Mutating a nanobody against CpaE

The starting design is a nanobody that rests its CDR2 and CDR3 loops against the pilus assembly protein CpaE from Actinomycetes.

The target sequence, possibly a single domain of the protein: MITVEQAKRLRKAGALWVPGAGDRFLVPDRDMDDDVFVVSDMTVEVHDYPGGKVIGFNGTTEWALDSIEQREVIWLPREEQLRTLLGNQFVSLTATGDGYTVRTQAGEYTATDAEQAYAEALLDLLEG

The starting nanobody: DVQLVESGGGLVQAGGSLRVSCAASGRTSSIKAIGWFRQAPGKEREFVAAIYWKVELTYYADSVKGRFTISRDSAKNTVYLQMNSLKPEDTAVYYCAAAVNLGNFDPGDEDNYDYWGQGTQVTVSS

This is the structural model for those sequences.
């Protein structure tokens, strides 16, 4: 899974989350920092309210009234989502003895977790 | 410096389609994202769509989702906005803008863009 630090860097670069079923996120700074949440098959919507966007469940914003706004959550993209964001920049993924190397047109990125390698590749393009 | 020139605006009937273009020149290697904004008479300028230069990220205002498509041609340093199912409410001057720094970047925030075009008029008649 990508690191929290990598996910925070993605948000800073304007990689805004559009929530969908099966997406992963965390809620920092709310005694939930270590908990990973998954958007379920329930209807999940983003609603505009004064002061920001709000995540609703089953067509409701009752969850948002319990004080969690979309800007307060950090999206944890999956491997396939990260690869899709790379698009035509993506060249290959190679398994090594202890990890994975993602190659793009801009360089190579190695980590023990493939999602972390994908995330560094994406961050280099955004931050670079 | 980056220079942006919009083109392709004009008069079109409601329900019709139009494509506007944003041609970038100058230090185009510095561009990280291109946004489209619009301003109708008597209204504040509002976000329409944004596209990142190197990655597959696009964003749309709710009012245009499903009707407008943003795309890029990196070889021509050009961004396109395809506008379908046009409504009289889409009548505005359309501006493109370029961001060269993504530190704390919100693609919908016009203050996060560094360079702006002169605009192209789109008029949708009923």
């Amino acid at each position: 899974m990508i690191t929290v630090e990598q996910a925070k860097r993605l948000r800073k670069a304007g990689a805004l989350w559009v929530p969908g079923a099966g997406d992963r996120f965390l809620v920092p700074d709310r005694d939930m920092d270590d908990d990973v949440f998954v958007v379920s098959d329930m209807t999940v919507e983003v609603h505009d309210y004064p002061g920001g966007k709000v995540i609703g469940f089953n067509g409701t914003t009752e969850w948002a009234l319990d004080s969690i706004e979309q800007r307060e959550v950090i999206w944890l993209p999956r491997e396939e989502q990260l690869r899709t964001l790379l698009g035509n920049q993506f060249v290959s993924l190679t398994a090594t003895g202890d990890g994975y190397t993602v190659r793009t047109q801009a360089g190579e990125y190695t980590a023990t977790d493939a999602e972390q390698a994908y995330a560094e590749a994406l961050l280099d393009l955004l931050e670079g | 410096d980056v220079q942006l020139v919009e083109s392709g605006g004009g008069l079109v009937q409601a329900g019709g389609s139009l494509r506007v273009s944003c041609a970038a020149s100058g230090r185009t290697s510095s561009i990280k994202a291109i946004g489209w904004f619009r301003q109708a008479p008597g209204k504040e300028r509002e976000f329409v769509a944004a596209i990142y230069w190197k990655v597959e990220l696009t964003y749309y205002a709710d009012s245009v989702k499903g009707r407008f498509t943003i795309s890029r041609d990196s070889a021509k340093n050009t961004v396109y906005l395809q506008m379908n199912s046009l409504k009289p409410e889409d009548t505005a001057v359309y501006y493109c803008a370029a961001a060269v720094n993504l530190g704390n970047f919100d693609p919908g925030d016009e203050d996060n863009y560094d360079y702006w075009g002169q605009g192209t008029q789109v008029t949708v008649s009923s």

Numbering runs sequentially along each chain, and "position" always refers to the nanobody. All structures and binding changes here are computed, not measured.

In CDR2, the nanobody's V55 and L57 cover a hydrophobic patch that includes the target's helical leucines L85, L122, L125 and L126. The nanobody's Y52 and Y59, along with its CDR3 backbone, hydrogen-bond to the target's main chain from K12 to L16, where a helix gives way to a loop.

1. The first round changes K to D at position 32 in CDR1, which grazes target L125, L126 and G128, and Y to D at position 52, which hydrogen-bonds to target A13 and G14 and leans on L126. Predicted binding is far weaker than the starting design's. No reliable pose emerges, perhaps because carboxylates suit this nonpolar surface poorly.

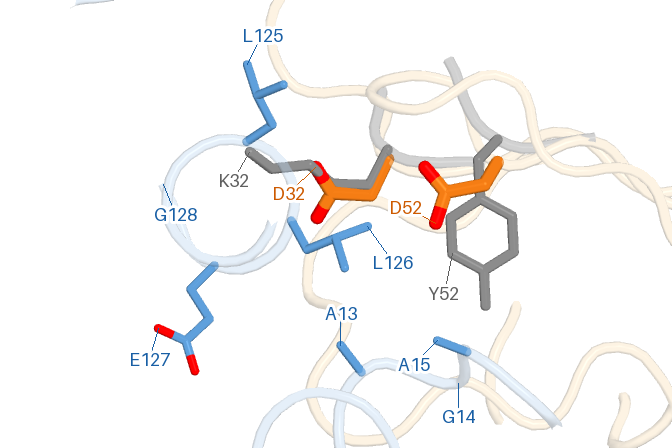
D52 and D32 (orange) and the old side chains (gray) are laid onto the earlier pose near target G14 and L126 (blue). In every panel, a dashed line is a polar contact in that particular model; some don't hold up in repeat predictions, and the text doesn't count them.

2. This round makes E to V at position 56, L to P at 102 and N to L at 104. The old residues contact target L85, A13 and L126, and K12, respectively. With these mutations, the modelled grip is much worse. The pose is uncertain, though proline may distort CDR3.

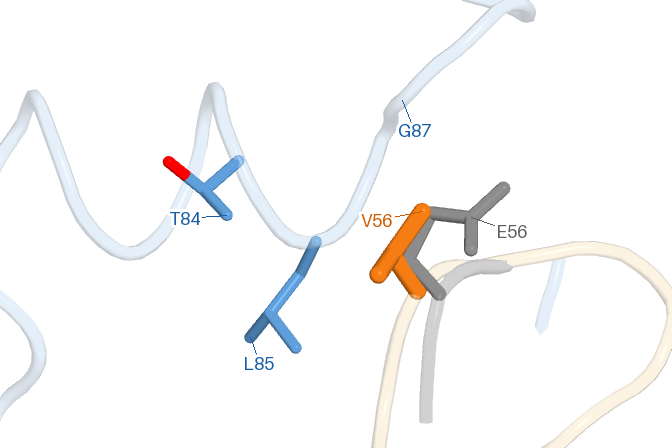
E to V at position 56 is shown near target T84 and L85.

3. Next come K to Y at position 54, L to Y at 57 and Y to W at 59. The lysine skims target L86 and Q89, the leucine rests on A15 and L85, and the tyrosine bonds to G14 and L16. Together these should weaken binding greatly. There is no dependable pose, and the larger rings may crowd the interface.

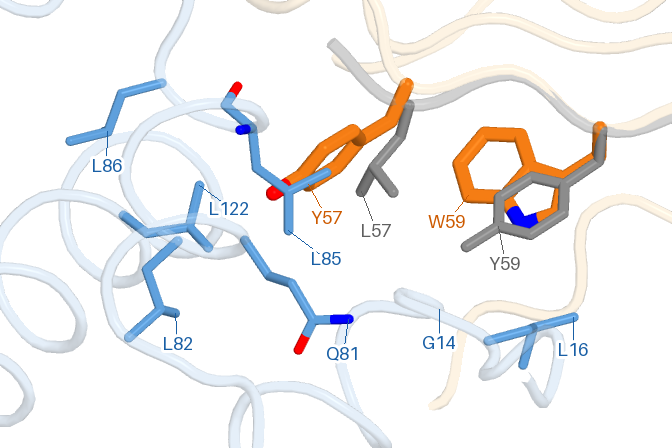
The new W59 and Y57 are overlaid on the earlier pose near target L16 and L85.

4. Y to E at position 52 joins V to F at 55, on the target's leucine patch, and F to Y at 105, whose backbone bonds to target K12 and G14. Computed binding falls far below that of the current lead, still the starting design. No clear pose forms, possibly because of the charge beside target L126.

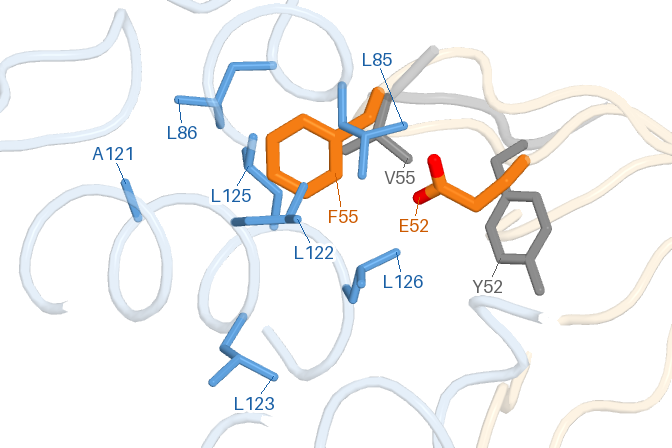
The new F55 and E52 are overlaid on the earlier pose near target L122, L125 and L126.

5. K to D at position 54 accompanies Y to F at 59, removing the hydroxyl that faces target G14 and L16. The nanobody is predicted to hold on far less well. It cannot be placed reliably, and either lost hydrogen bonds or the reversed charge could be responsible.

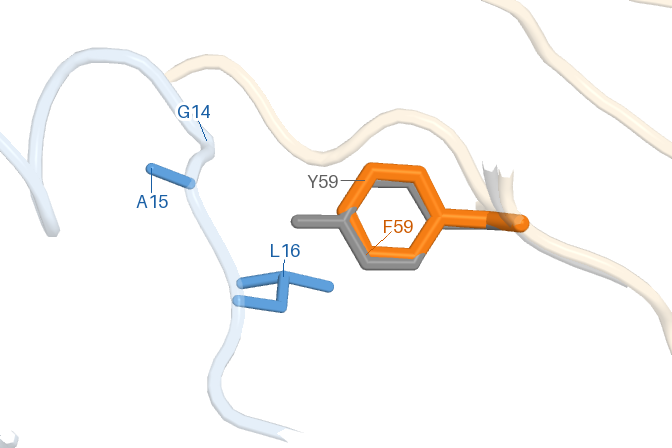
Y to F at position 59 is overlaid on the earlier pose beside target G14 and L16.

6. This round pairs Y to F at position 52, against target G14 and L126, with G to W at 103, which brushes target K12. Binding should become much weaker. The pose is unresolved, but a bulky ring replacing a flexible glycine could disturb CDR3.

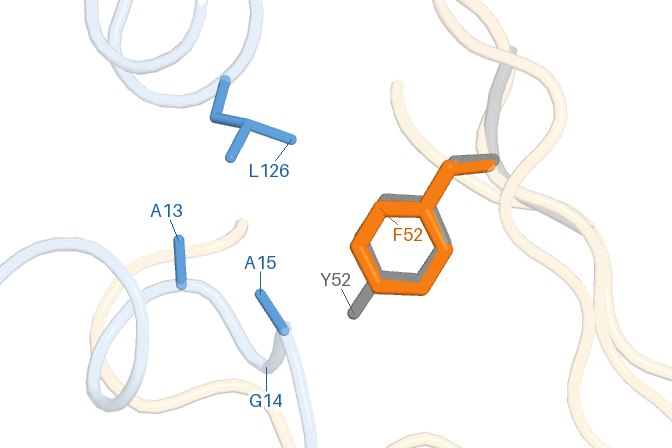
Y to F at position 52 is overlaid on the earlier pose beside target G14 and L126.

7. The mutations are E to Q at position 56, on target L85, L to P at 102, on target A13 and L126, and D to N at 114, which has no lasting contact. Expected binding is far below the current lead's. No trustworthy pose appears, and the proline shared with round 2 is a suspect.

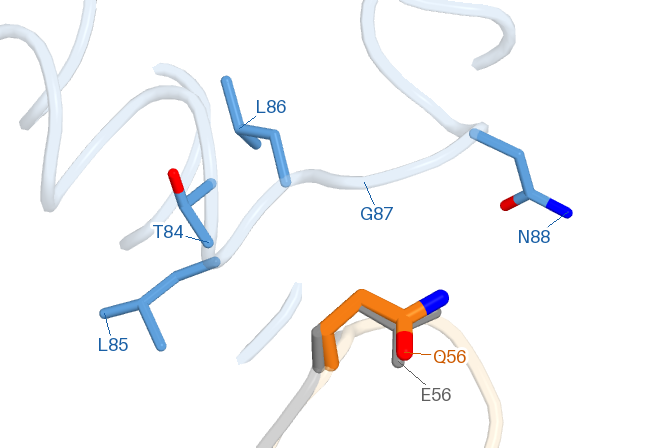
E to Q at position 56 is shown near target L85 and G87.

8. This variant has K to R at position 54, skimming target L86 and Q89, T to I at 58, off the interface, and N to D at 104, backbone-bonded to target K12. Its modelled grip is better, and it becomes the current lead. The nanobody's D104 keeps that bond and now presses against the lysine, while R54 also brushes target A106 and L125, and I58 stays out of contact. Charge attraction to K12 may help, though no mutation is tested alone.

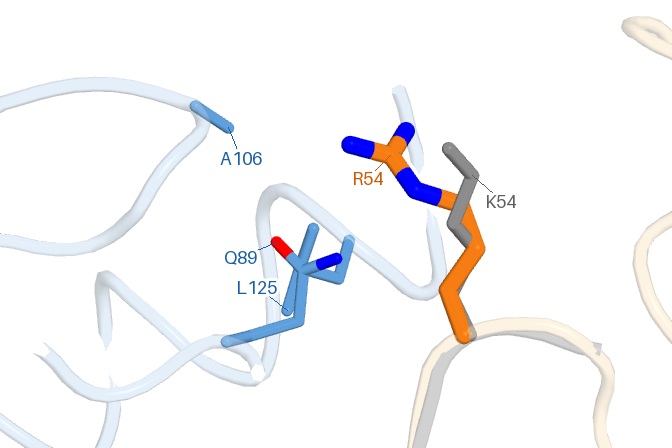
K to R at position 54 is shown near target Q89, A106 and L125.

9. On this lead, R to Y at position 54, at the interface's edge, comes with Y to W at 59, bonded to target G14 and L16. The pair should loosen binding sharply. As in round 3, no firm pose results, and tryptophan may be unable to reproduce tyrosine's bonds.

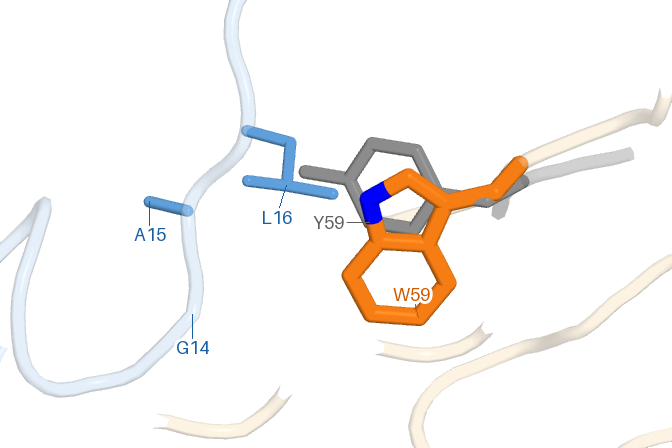
Y to W at position 59 is shown beside target G14 and L16.

10. Next are L to M at position 57, on target A15 and L85, L to W at 102, on A13 and L126, and D to Q at 104, on K12. Predicted binding is much weaker than the current lead's. The methionine gains target L126 as the nanobody's V55 loses it, the tryptophan trades target A13 for E127 and G128, and the glutamine loses the backbone bond. Larger side chains seem to upset the fit, despite a new bond from the nanobody's K32 to target A13.

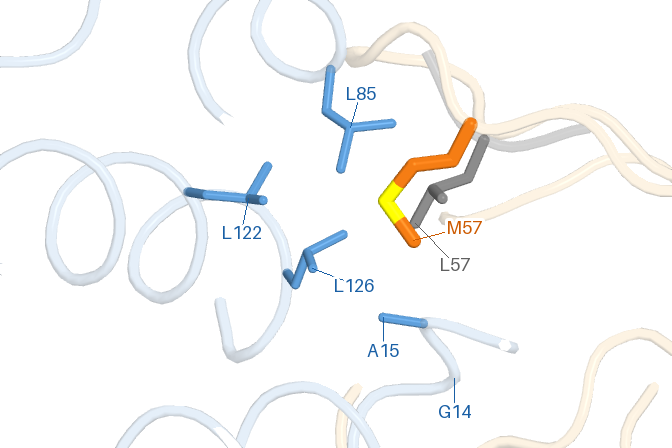
L to M at position 57 is shown among target A15, L85 and L126.

11. Y to F at position 52, which bonds to target A13 and G14, returns with G to D at 103, beside target K12. With both, the computed grip improves, making this the current lead. The phenylalanine gives up the hydrogen bonds but still lies against target G14 and L126, and the aspartate forms a salt bridge with K12. That bridge plausibly drives the gain, and the comparison points to tryptophan as the problem in round 6.

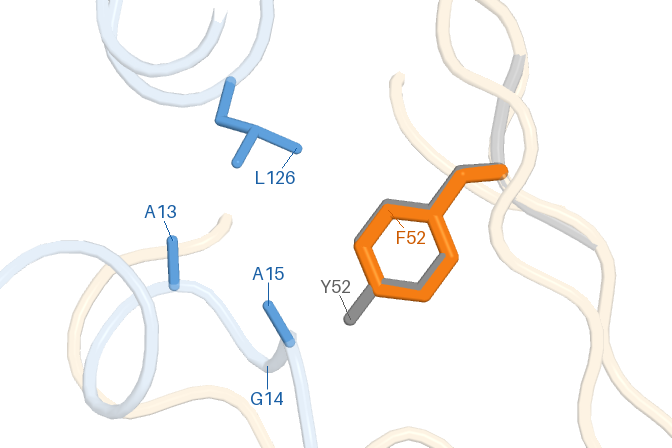
Y to F at position 52 is shown beside target A13, G14 and L126.

12. This round makes F to Q at position 52, on target G14 and L126, plus D to R at 103 and D to S at 104, both on target K12. Binding should be far weaker. The pose shifts, bringing positions 103 and 104 near target R71, and the glutamine makes only glancing contact. Losing both the ring and the acids probably unseats the nanobody.

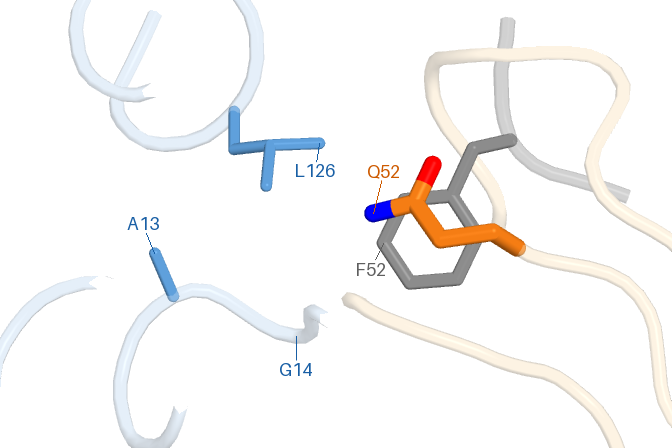
F to Q at position 52 is shown near target A13, G14 and L126.

13. K to N at position 32, which in the current lead bonds to target G128, joins F to Y at 105, backbone-bonded to target K12 and G14. Modelled binding drops far below the lead's. Those bonds all disappear, and a new salt bridge from the nanobody's D104 to target K12 apparently cannot compensate.

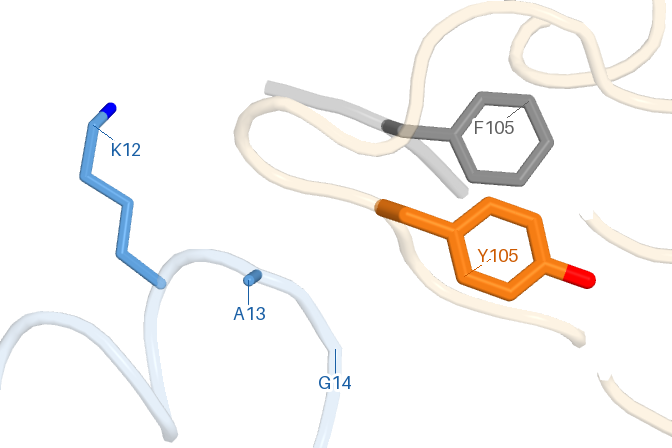
F to Y at position 105 is shown beside target K12, A13 and G14.

14. Here K to R at position 32, Y to L at 59 and L to D at 102 replace residues touching target G128, G14 and L16, and A13 and L126, respectively. The predicted grip is much worse. No convincing pose emerges, but the missing hydroxyl and a charge on a nonpolar surface are plausible causes.

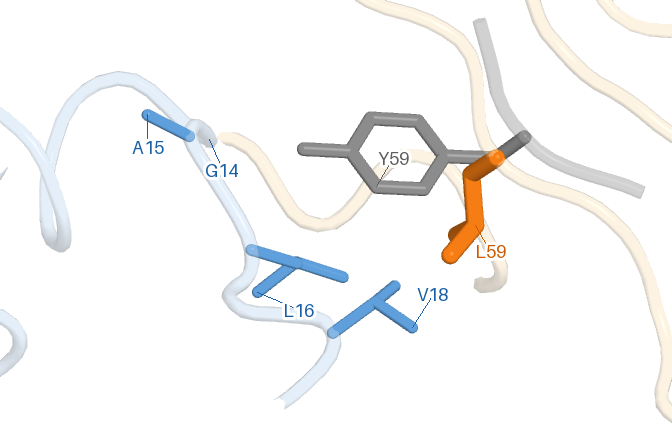
Y to L at position 59 is shown near target G14, L16 and V18.

15. R to E at position 54, lightly touching the target around Q89, comes with D to N at 103, the partner of target K12. These should weaken binding greatly. The salt bridge goes, as does the bond from position 32 to target G128, while the glutamate stays peripheral. The lost bridge is a likely cause, though the charge reversal may contribute.

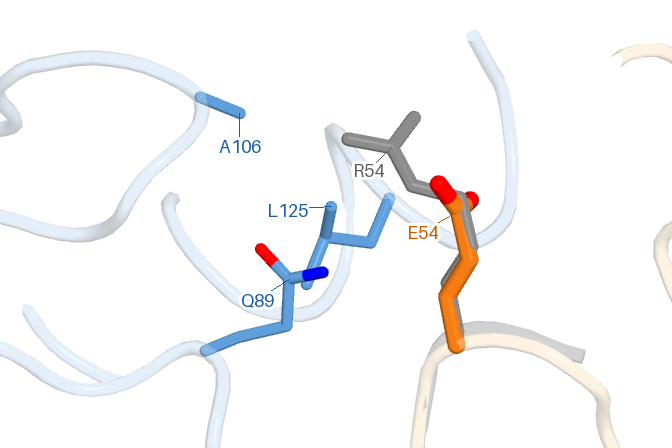
R to E at position 54 is shown near target Q89, A106 and L125.

16. F to Y at position 52 and L to P at 102, both on target L126, accompany R to N at 54, near target Q89. Computed binding is far weaker than the current lead's. The pose is uncertain, and since tyrosine served in earlier leads, proline is a likelier culprit.

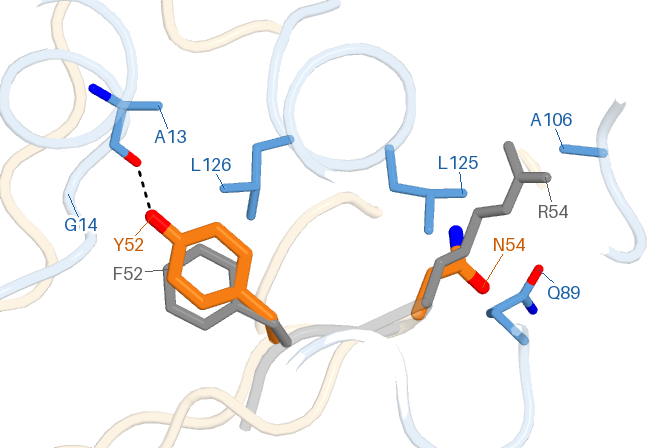
The new Y52 and N54 are shown near target G14, Q89 and L126.

17. F to Y at position 52 and L to P at 102 again alter the contacts with target L126, now with R to K at 54. The expected grip is far worse. The proline makes no stable contact, and the nanobody loses both D103's salt bridge and F105's bond to target G14, suggesting a displaced CDR3.

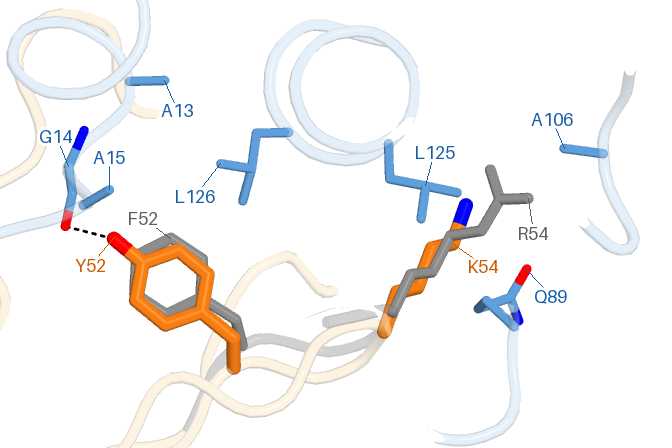
The new Y52 and K54 are shown near target G14, Q89 and L126.

The best design comes from round 11, with Y to F at position 52, K to R at 54, T to I at 58, G to D at 103 and N to D at 104. It is predicted to bind far better than the start, with moderate confidence in the modelled interface.

Its sequence: DVQLVESGGGLVQAGGSLRVSCAASGRTSSIKAIGWFRQAPGKEREFVAAIFWRVELIYYADSVKGRFTISRDSAKNTVYLQMNSLKPEDTAVYYCAAAVNLDDFDPGDEDNYDYWGQGTQVTVSS

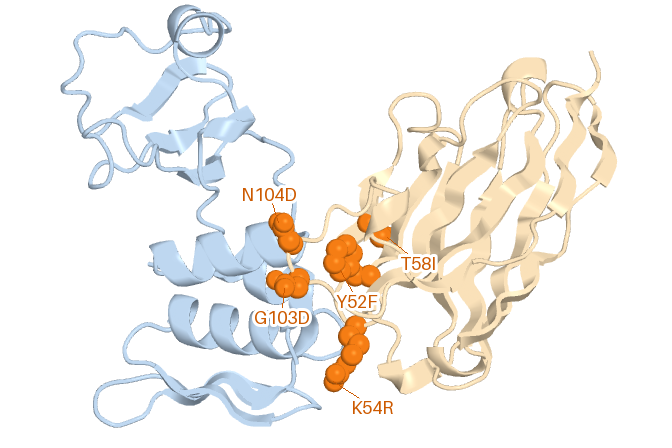
The final complex shows the target in pale blue and the nanobody in pale orange, with mutated side chains as orange spheres.

Against this target, the predictions favor hydrophobic side chains over the leucine patch, supplied by the nanobody's F52, V55, L57 and L102. They also favor acids at positions 103 and 104 facing target K12, and tyrosine at 59 bonding to target G14 and L16. The best design keeps backbone bonds from positions 56, 104 and 105, a lysine at 32 reaching target G128, and a proline at 107 against target G14 and L16.

The predictions disfavor acidic or small polar residues at 52, replacing the tyrosine at 59, proline or other substitutes for leucine at 102, and bulk or positive charge at 103. Because every round combines mutations, these preferences for single positions remain inferences.